The surface this binder covers combines a greasy patch with a charged rim: exposed strands supply aliphatic and aromatic side chains, while arginines, acids and a tryptophan sit around them on strands and loops. It belongs to a NUDIX hydrolase from Alphaproteobacteria, a member of a family that typically cleaves nucleoside diphosphates linked to other groups. The binder is a 71-residue minibinder built from helices. Every structure and every effect on binding described here is computed, not measured, and whether any of these proteins really binds is unknown.

Target sequence: MDGADRPVVGVGVVVLRGDDVLLVRRGEPPRKDQWSIPGGKQERGETVRDAARREIREETGVEIALIGLVDVVDGIRRDATGATVSHYTLIDFAAEWVSGEAVAGDDAAEARWTPLDGLDDYRLWSETRRIIAAAAAMRDDARGRRGGSP

Starting binder: NSNKTYSGMIADMQELYEEWTAEIAEMLEEGEISRETAREEFEELIEQAENFGSLEGIAAAREAMRKRGLI

Predicted structure:
């Protein structure tokens, strides 16, 4: 078992409630005060779906129902010799809010329900904007299948 | 500590792509690598930034290349 070179596995969740998405604001460097979706590191012994539910509860105080897996993204950086010096595997889920009021936990400075059509005000990074859009589309597809509209 | 939250992992990778761009540029300017090698290194960086989904990382690398006549 070679654990020295293993990726760090992170789980991110686009939590949707009607026309809103749940965002968190970073309280510490790097990029203090930047907004993103909530989530965190997968712990040993838990599935990525359990990590998603746990992290959202810990970071924002809400309970969620997972809709589906949106994407898996690799964050890899190499040095000049070709050696890998940083490696994240990021697993992104779409979810619907079930219960609870959004209140920032110890790891975030703020948690906020934000209109999906107001995201430009938050200067979100391109990767974050892409994942939110993909998650919203996934939810709309799931609802369309139940509601019958093509 | 930045790898405790998902938002921290995202921020960390954005910082690392910026550092990577700066390192290639510095090595080229100091004569440690050739122009051909610098071009290849920037192209690798762009591929990884694309896989991650960082349009900002791609744009910064391309601008660094343009300023140096590599594109």
């Amino acid at each position: 078992m070679d654990g020295a070179d293993r990726p760090v596995v992170g789980v991110g969740v686009v939590v949707l409630r009607g026309d809103d998405v749940l965002l968190v604001r970073r309280g510490e460097p790097p990029r203090k005060d930047q907004w993103s979706i909530p989530g965190g590191k997968q712990e040993r012994g838990e599935t990525v779906r359990d990590a998603a539910r746990r992290e959202i509860r810990e970071e924002t105080g809400v309970e969620i129902a997972l809709i589906g897996l949106v994407d898996v993204v690799d964050g890899i950086r190499r040095d000049a010799t070709g050696a890998t010096v940083s490696h994240y595997t990021l697993i992104d889920f779409a979810a619907e809010w079930v219960s609870g009021e959004a209140v920032a936990g110890d790891d975030a400075a703020e948690a906020r329900w934000t209109p999906l059509d107001g995201l430009d005000d938050y200067r979100l990074w391109s990767e974050t904007r892409r994942i939110i859009a993909a998650a919203a589309a996934m939810r709309d597809d799931a609802r369309g299948r139940r509601g019958g509209s093509p | 500590n930045s790898n405790k939250t998902y938002s921290g992992m995202i921020a960390d990778m954005q910082e690392l792509y910026e550092e990577w761009t700066a390192e290639i540029a510095e090595m080229l300017e100091e004569g440690e690598i050739s122009r051909e090698t610098a071009r290849e290194e920037f192209e690798e960086l762009i591929e990884q930034a694309e896989n991650f989904g960082s349009l900002e990382g791609i744009a910064a690398a391309r601008e660094a290349m343009r300023k140096r006549g590599l594109i």

In the starting model, helix 1 does most of the work. The binder's Y6, M9 and M13 lie over the strands, touching target residues such as V11, L90, G75 and Y88, while its acids E15, E18, E19 and E23 pair with the target's R31 and R77. F52, on helix 2, packs on V73, D74, G75 and L90. E56, on helix 3, hydrogen-bonds to S126. Each trial mutates the best design so far, called the template.

What might E23Y + L55F do, one on helix 1 near the target's R77 and the other on helix 3 beside S126? The pair comes out behind in the prediction, so the template stays. E23 had a salt bridge with R77, and Y23 makes no steady contact. F55 keeps what L55 had, a backbone hydrogen bond and packing on S126. Elsewhere, the binder's E44 loses its salt bridge with R78. Swapping a charged side chain for a neutral one facing arginines may be part of the cost.

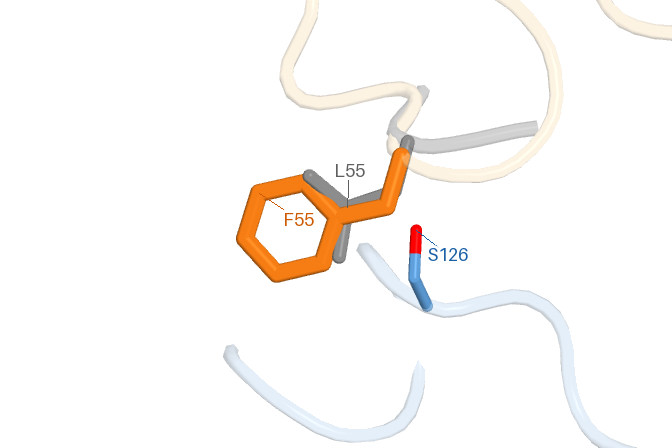
L55F in close-up, with the old side chain in gray, the new one in orange and the target's S126 in blue. Dashes in these pictures mark polar contacts in a single prediction; the discussion ignores those that don't recur across predictions.

Now take M13N + W20G on helix 1, where M13 packs on the target's G75, I76 and Y88, and W20 on R77 and R78. How do they fare? Predicted affinity is much lower, and the template is kept. The model settles on no dependable pose, so new contacts can't be read. Both mutations remove bulk, and the small or polar replacements probably cover this surface less well.

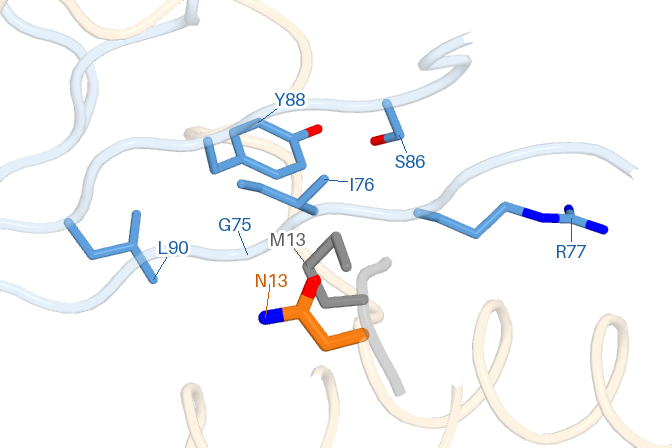
M13N laid onto the earlier design's pose, with the target's G75, I76, R77, S86, Y88 and L90.

Does G8D + F52N suit the target, with G8 near R26 and F52 over the strands? The calculation disfavors it, and the template is unchanged. D8 gains a salt bridge with R26. N52 hydrogen-bonds to the backbone of D74, packs on E127 and makes a backbone hydrogen bond to R130, but it gives up F52's packing on V73, D74, G75 and L90. A polar side chain is likely a poor substitute for phenylalanine beside V73 and L90.

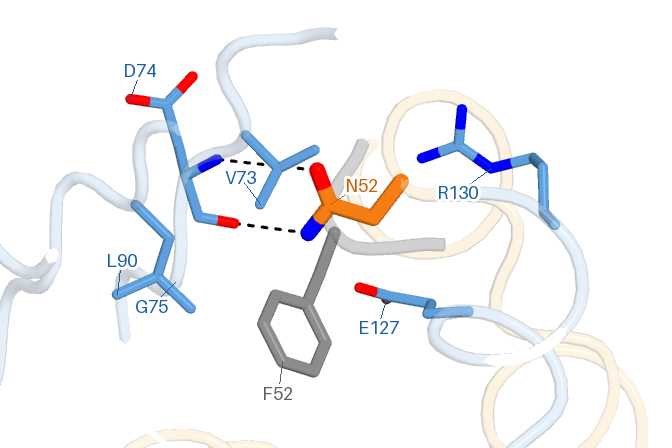
F52N in close-up, with the target's V73, D74, G75, L90, E127 and R130.

Consider four mutations at once: T5K + I10H + D12S + E23K. Where does that leave the binder? It is predicted to bind more weakly, so the template stands. K5 forms salt bridges with the target's E55 and D107, where T5 only packed on D107. H10 still packs on W125 and adds E127. S12 keeps its packing on Y88 but not D12's hydrogen bond, and K23 loses the salt bridge with R77. The shorter serine may simply not reach far enough to replace the aspartate's bond, though four changes together can't be untangled.

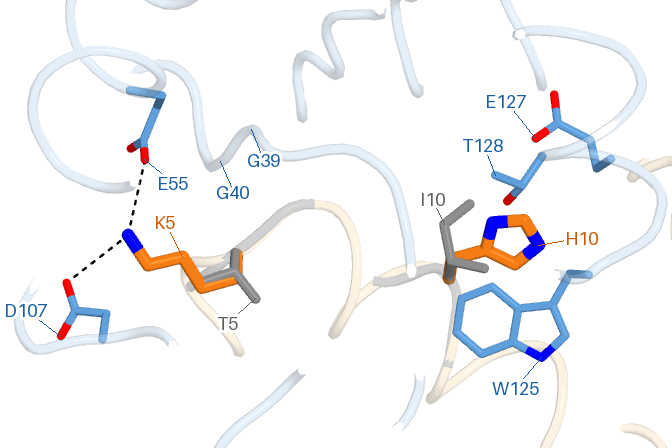
T5K and I10H in close-up, with the target's G39, G40, E55, D107, W125, E127 and T128.

What of Y17R + E56I? Y17 grazes the target's G75 and I76, while E56 packs on S126 and hydrogen-bonds both to its side chain and to its backbone. The prediction puts this pair far behind, and the template carries on. No reliable pose emerges, so only the old contacts can guide us. Isoleucine can't form side-chain hydrogen bonds, which probably matters at S126.

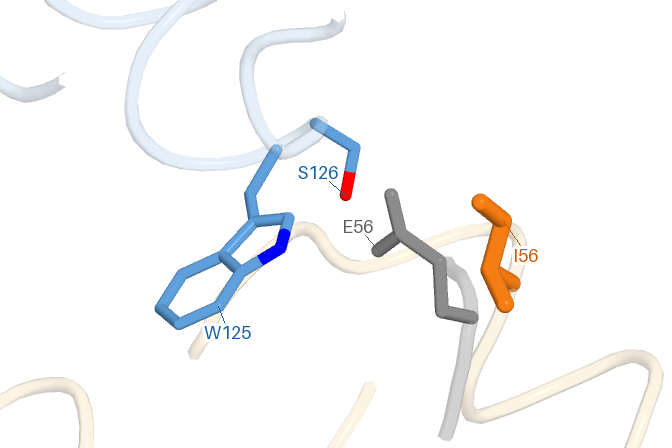
E56I laid onto the earlier design's pose, with the target's W125 and S126.

Next come A11L + F52Y: a larger side chain where A11 packs on the target's R26, P30 and R31, and a hydroxyl added to the ring at 52. Is either tolerated? Together they are strongly disfavored by the calculation, and the template remains. Again the pose is too uncertain to interpret. Leucine's extra size may crowd a place that alanine fills, but the trial doesn't separate the two mutations.

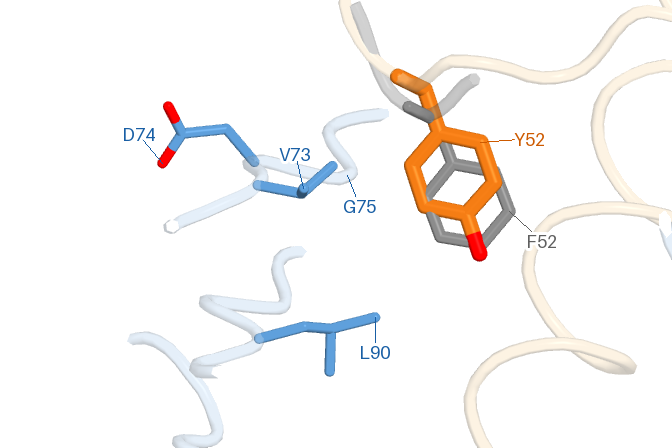
F52Y in close-up, with the target's V73, D74, G75 and L90.

How about T5S + D12H, a slightly smaller side chain in the loop and a ring in place of an acid on helix 1? The pair is favored by the calculation and becomes the new template. S5 hydrogen-bonds to the target's R26, whereas T5 packed on D107. H12 keeps both of D12's contacts with Y88, the hydrogen bond and the packing. Histidine is both polar and aromatic, which plausibly suits a tyrosine neighbor.

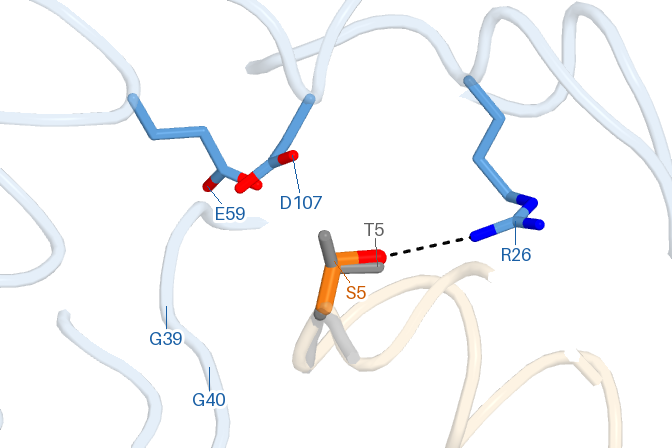
T5S in close-up, with the target's R26, G39, G40, E59 and D107.

Would two more aromatics help helix 1, as E15F + L16F? E15 packs on the target's P30, and L16 on R77. Predicted affinity is far lower, and the template stays put. The model finds no trustworthy pose for the variant. The contacts therefore don't say which ring is at fault, though two bulky side chains in a row may be hard to fit.

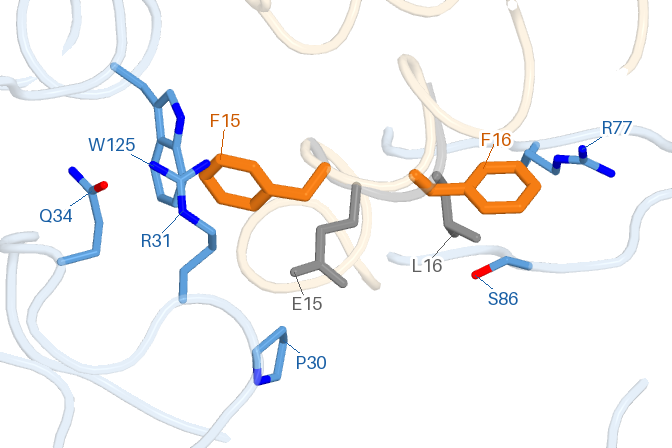
E15F and L16F laid onto the earlier design's pose, with the target's P30, R31, Q34, R77, S86 and W125.

What happens with E44I + F52H on helix 2? This one is predicted to bind much more weakly, and it isn't carried forward. I44 has no steady contact, where E44 held a salt bridge with the target's R78. H52 packs only on V73, having lost G75 and L90. S54 picks up a hydrogen bond to W125, but Y6 loses one to E127. Histidine's polar ring is probably less at home than phenylalanine beside L90.

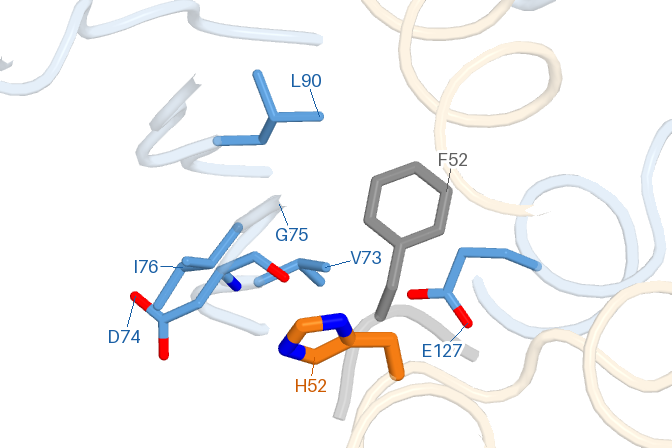
F52H in close-up, with the target's V73, D74, G75, I76, L90 and E127.

Try S7T + E56F, a small change near the target's R26 and a large one near S126. Which way does it go? It falls far behind in the prediction, leaving the template as it was. T7 packs on R26 and S36 but no longer hydrogen-bonds to R26. F56 packs on R31 and W125, and E56's hydrogen bonds to S126 are gone. Greasy contact may not repay the lost polar ones.

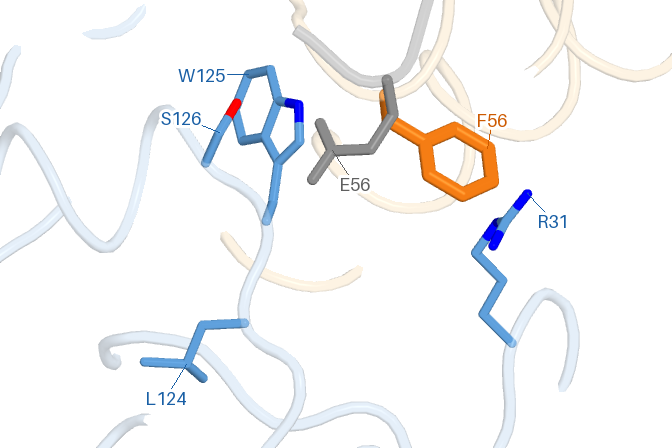
E56F in close-up, with the target's R31, L124, W125 and S126.

Does the binder's loop chemistry matter in N3P + S54D? The pair comes out ahead in the prediction and is the new template. P3 packs on the target's Y88, where N3 had no steady contact, and D54 hydrogen-bonds to and packs on W125, which S54 scarcely met. Y17 and Q48 also gain hydrogen bonds to the backbones of I76 and R78, while E23 loses its salt bridge with R77. The longer, charged aspartate may help by reaching W125, but neither mutation can claim the gain alone.

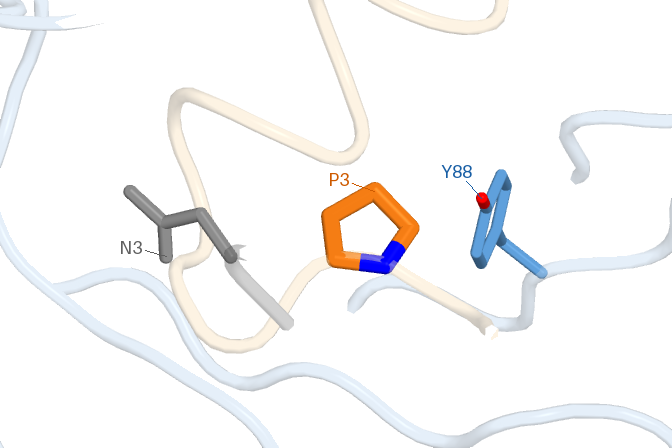
N3P, with the old binder laid onto the new pose and the target's Y88.

What does K4Y + Q14L + G53R + E56T bring? Predicted affinity is lower, so the template holds. Y4 loses K4's backbone-to-backbone hydrogen bond with the target's K41. L14 still packs on R31 and W125 but drops the hydrogen bond to Q34. R53 gains a salt bridge with D71, yet sits near the like-charged R130. T56 touches nothing steadily, where E56 had hydrogen-bonded to W125 and S126. Threonine is shorter and uncharged, a likely handicap there.

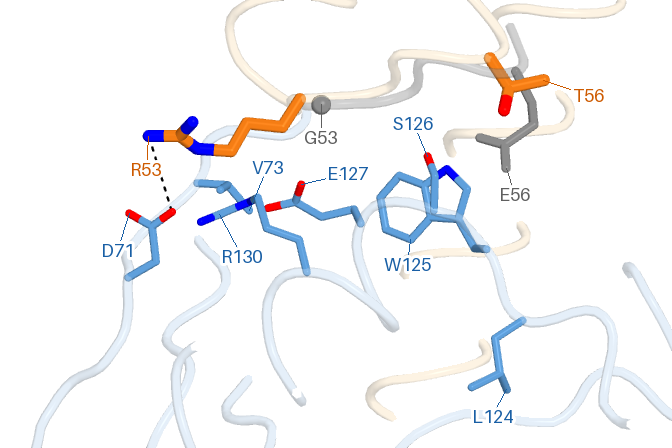
G53R and E56T in close-up, with the target's D71, V73, L124, W125, S126, E127 and R130.

And P3S + E15Y + E18K + E44L? The calculation strongly disfavors this set, and the template is retained. The whole pose shifts. S3 makes a backbone hydrogen bond to the target's K41 but loses P3's packing on Y88. Y15 only grazes P30 and R31, and L44 has no steady contact. K18 gives up E18's salt bridge with R31. Placing a positive charge where a negative one faced an arginine is a likely part of the trouble.

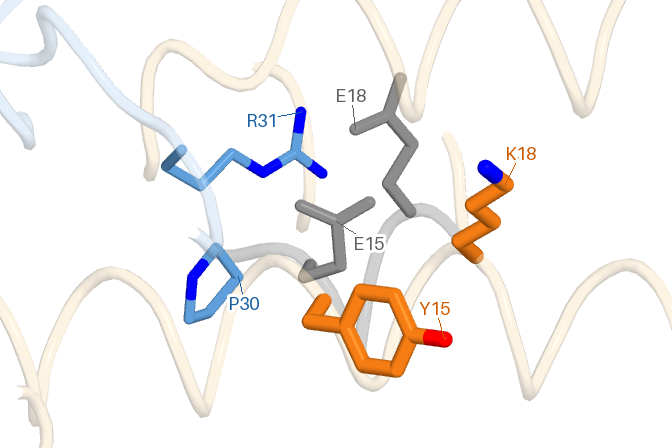
E15Y and E18K in close-up, with the target's P30 and R31.

How does the target receive H12I + Q48W, two changes toward larger or greasier side chains? Predicted affinity drops sharply, and the template survives. I12 packs on the target's P30 instead of bonding to and packing on Y88. W48 packs on I76 and hydrogen-bonds to its backbone, giving up Q48's matching pair of contacts with R78. Isoleucine has no polar group to offer Y88, which probably counts against it.

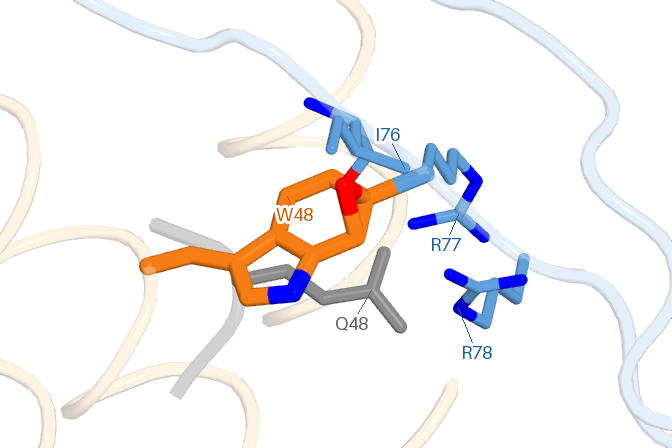
Q48W in close-up, with the target's I76, R77 and R78.

What about K4D + W20R + E41Q + A49M, which reverses a charge in the loop and puts an arginine near the target's R77? The set is predicted to bind more tightly, and all four mutations enter the new template. D4 keeps the backbone-to-backbone bond with K41 and adds a salt bridge to it. R20 packs on R77 and A80 despite the like charge beside it. Q41 just grazes A80, and M49 makes no steady contact. Opposite charges at D4 and K41 offer the plainest explanation, but nothing isolates that mutation's effect.

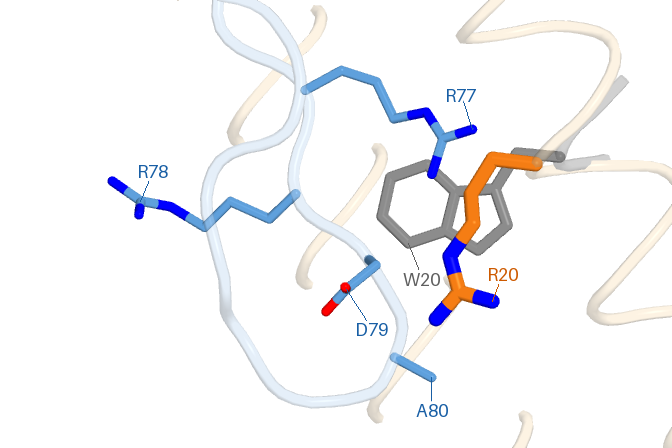
W20R in close-up, with the target's R77, R78, D79 and A80.

Can F52Y + E56M do better on this template? It trails far behind in the prediction, and the template is unaltered. Y52 still packs on the target's D74, G75, L90 and W125, and adds V73, but the backbone-to-backbone bond with D74 disappears. M56 packs on S126 without E56's hydrogen bonds to W125 and S126. Methionine's lack of a strong hydrogen-bonding group is a reasonable suspect, while the packing at 52 gives no clear warning.

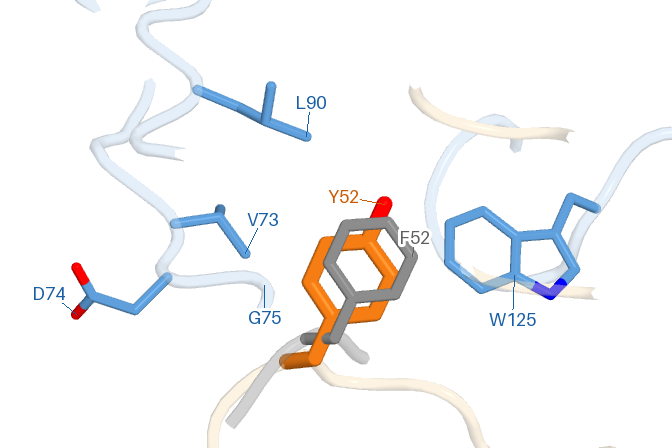
F52Y in close-up, with the target's V73, D74, G75, L90 and W125.

Where do A11Y + R20F lead, one adding bulk and the other removing a charge? They are disfavored by the calculation, and the template stays. Y11 packs only on the target's R31, losing R26 and P30. F20 keeps R20's packing on R77 and A80 and relieves the like charge, yet the pair still loses out. Tyrosine's size may be wrong for a spot where alanine sits close to three residues.

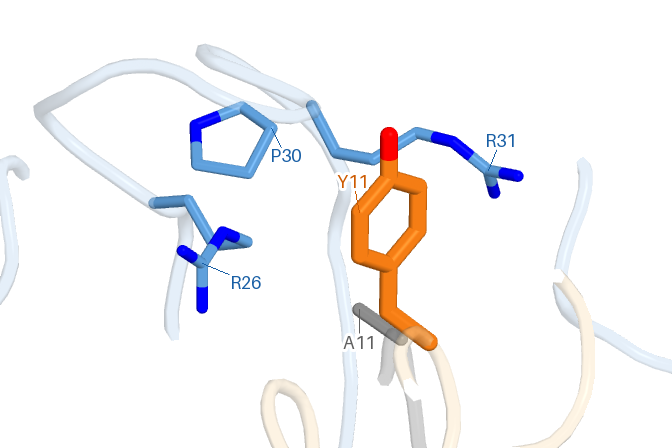
A11Y in close-up, with the target's R26, P30 and R31.

Do E44K + L55Y change anything? Hardly: the prediction rates the variant about level with the template, which is kept. Neither E44 nor K44 has a steady contact, and both L55 and Y55 only skim the target's S126. Side chains that touch so little probably have little to say about binding.

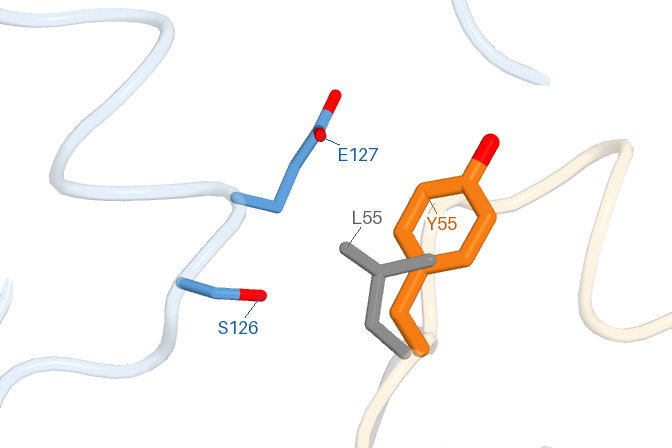
L55Y in close-up, with the target's S126 and E127.

That was the last trial, so the best design is the template formed by K4D + W20R + E41Q + A49M. It also carries T5S + D12H and N3P + S54D from earlier, and its predicted affinity is far higher than the starting design's.

Final binder: NSPDSYSGMIAHMQELYEERTAEIAEMLEEGEISRETAREQFEELIEQMENFGDLEGIAAAREAMRKRGLI

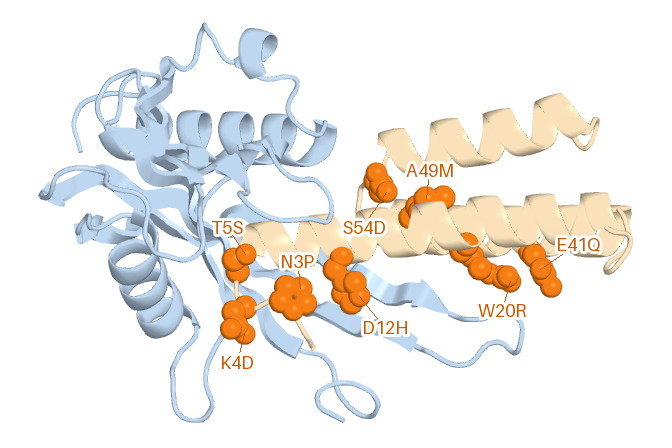
The whole final complex, with the target in pale blue, the binder in pale orange and the side chains that differ from the start as orange spheres.

What, then, does this target want from a binder? The predictions favor a greasy, well-fitted center. Y6, M9 and M13 cover the strands around the target's V11, G75, Y88 and L90, and F52 belongs with them: asparagine, histidine and tyrosine there all came out behind, though always alongside another mutation. Position 11 seems to want something small, since leucine and tyrosine both sat in losing pairs.

Around that center, polarity and charge need matching. Position 12 does best with a side chain that can both hydrogen-bond to and pack on the target's Y88; histidine is in the final design, while serine and isoleucine appeared in weaker variants. Position 56 favors glutamate, whose hydrogen bonds reach S126, over isoleucine, phenylalanine, threonine or methionine. An acid at 18 suits R31, an acid at 4 suits K41, and D54 offers W125 a hydrogen bond. Lysine at 18 is best avoided, and so, it seems, are aromatics at 15.

Some lessons stay open. R20 sits beside the like-charged R77 in the best design, so its own contribution is unclear, and positions 44 and 55 tolerated changes in the final template. Most mutations were tried in company, so these are preferences of the model, best tested one at a time.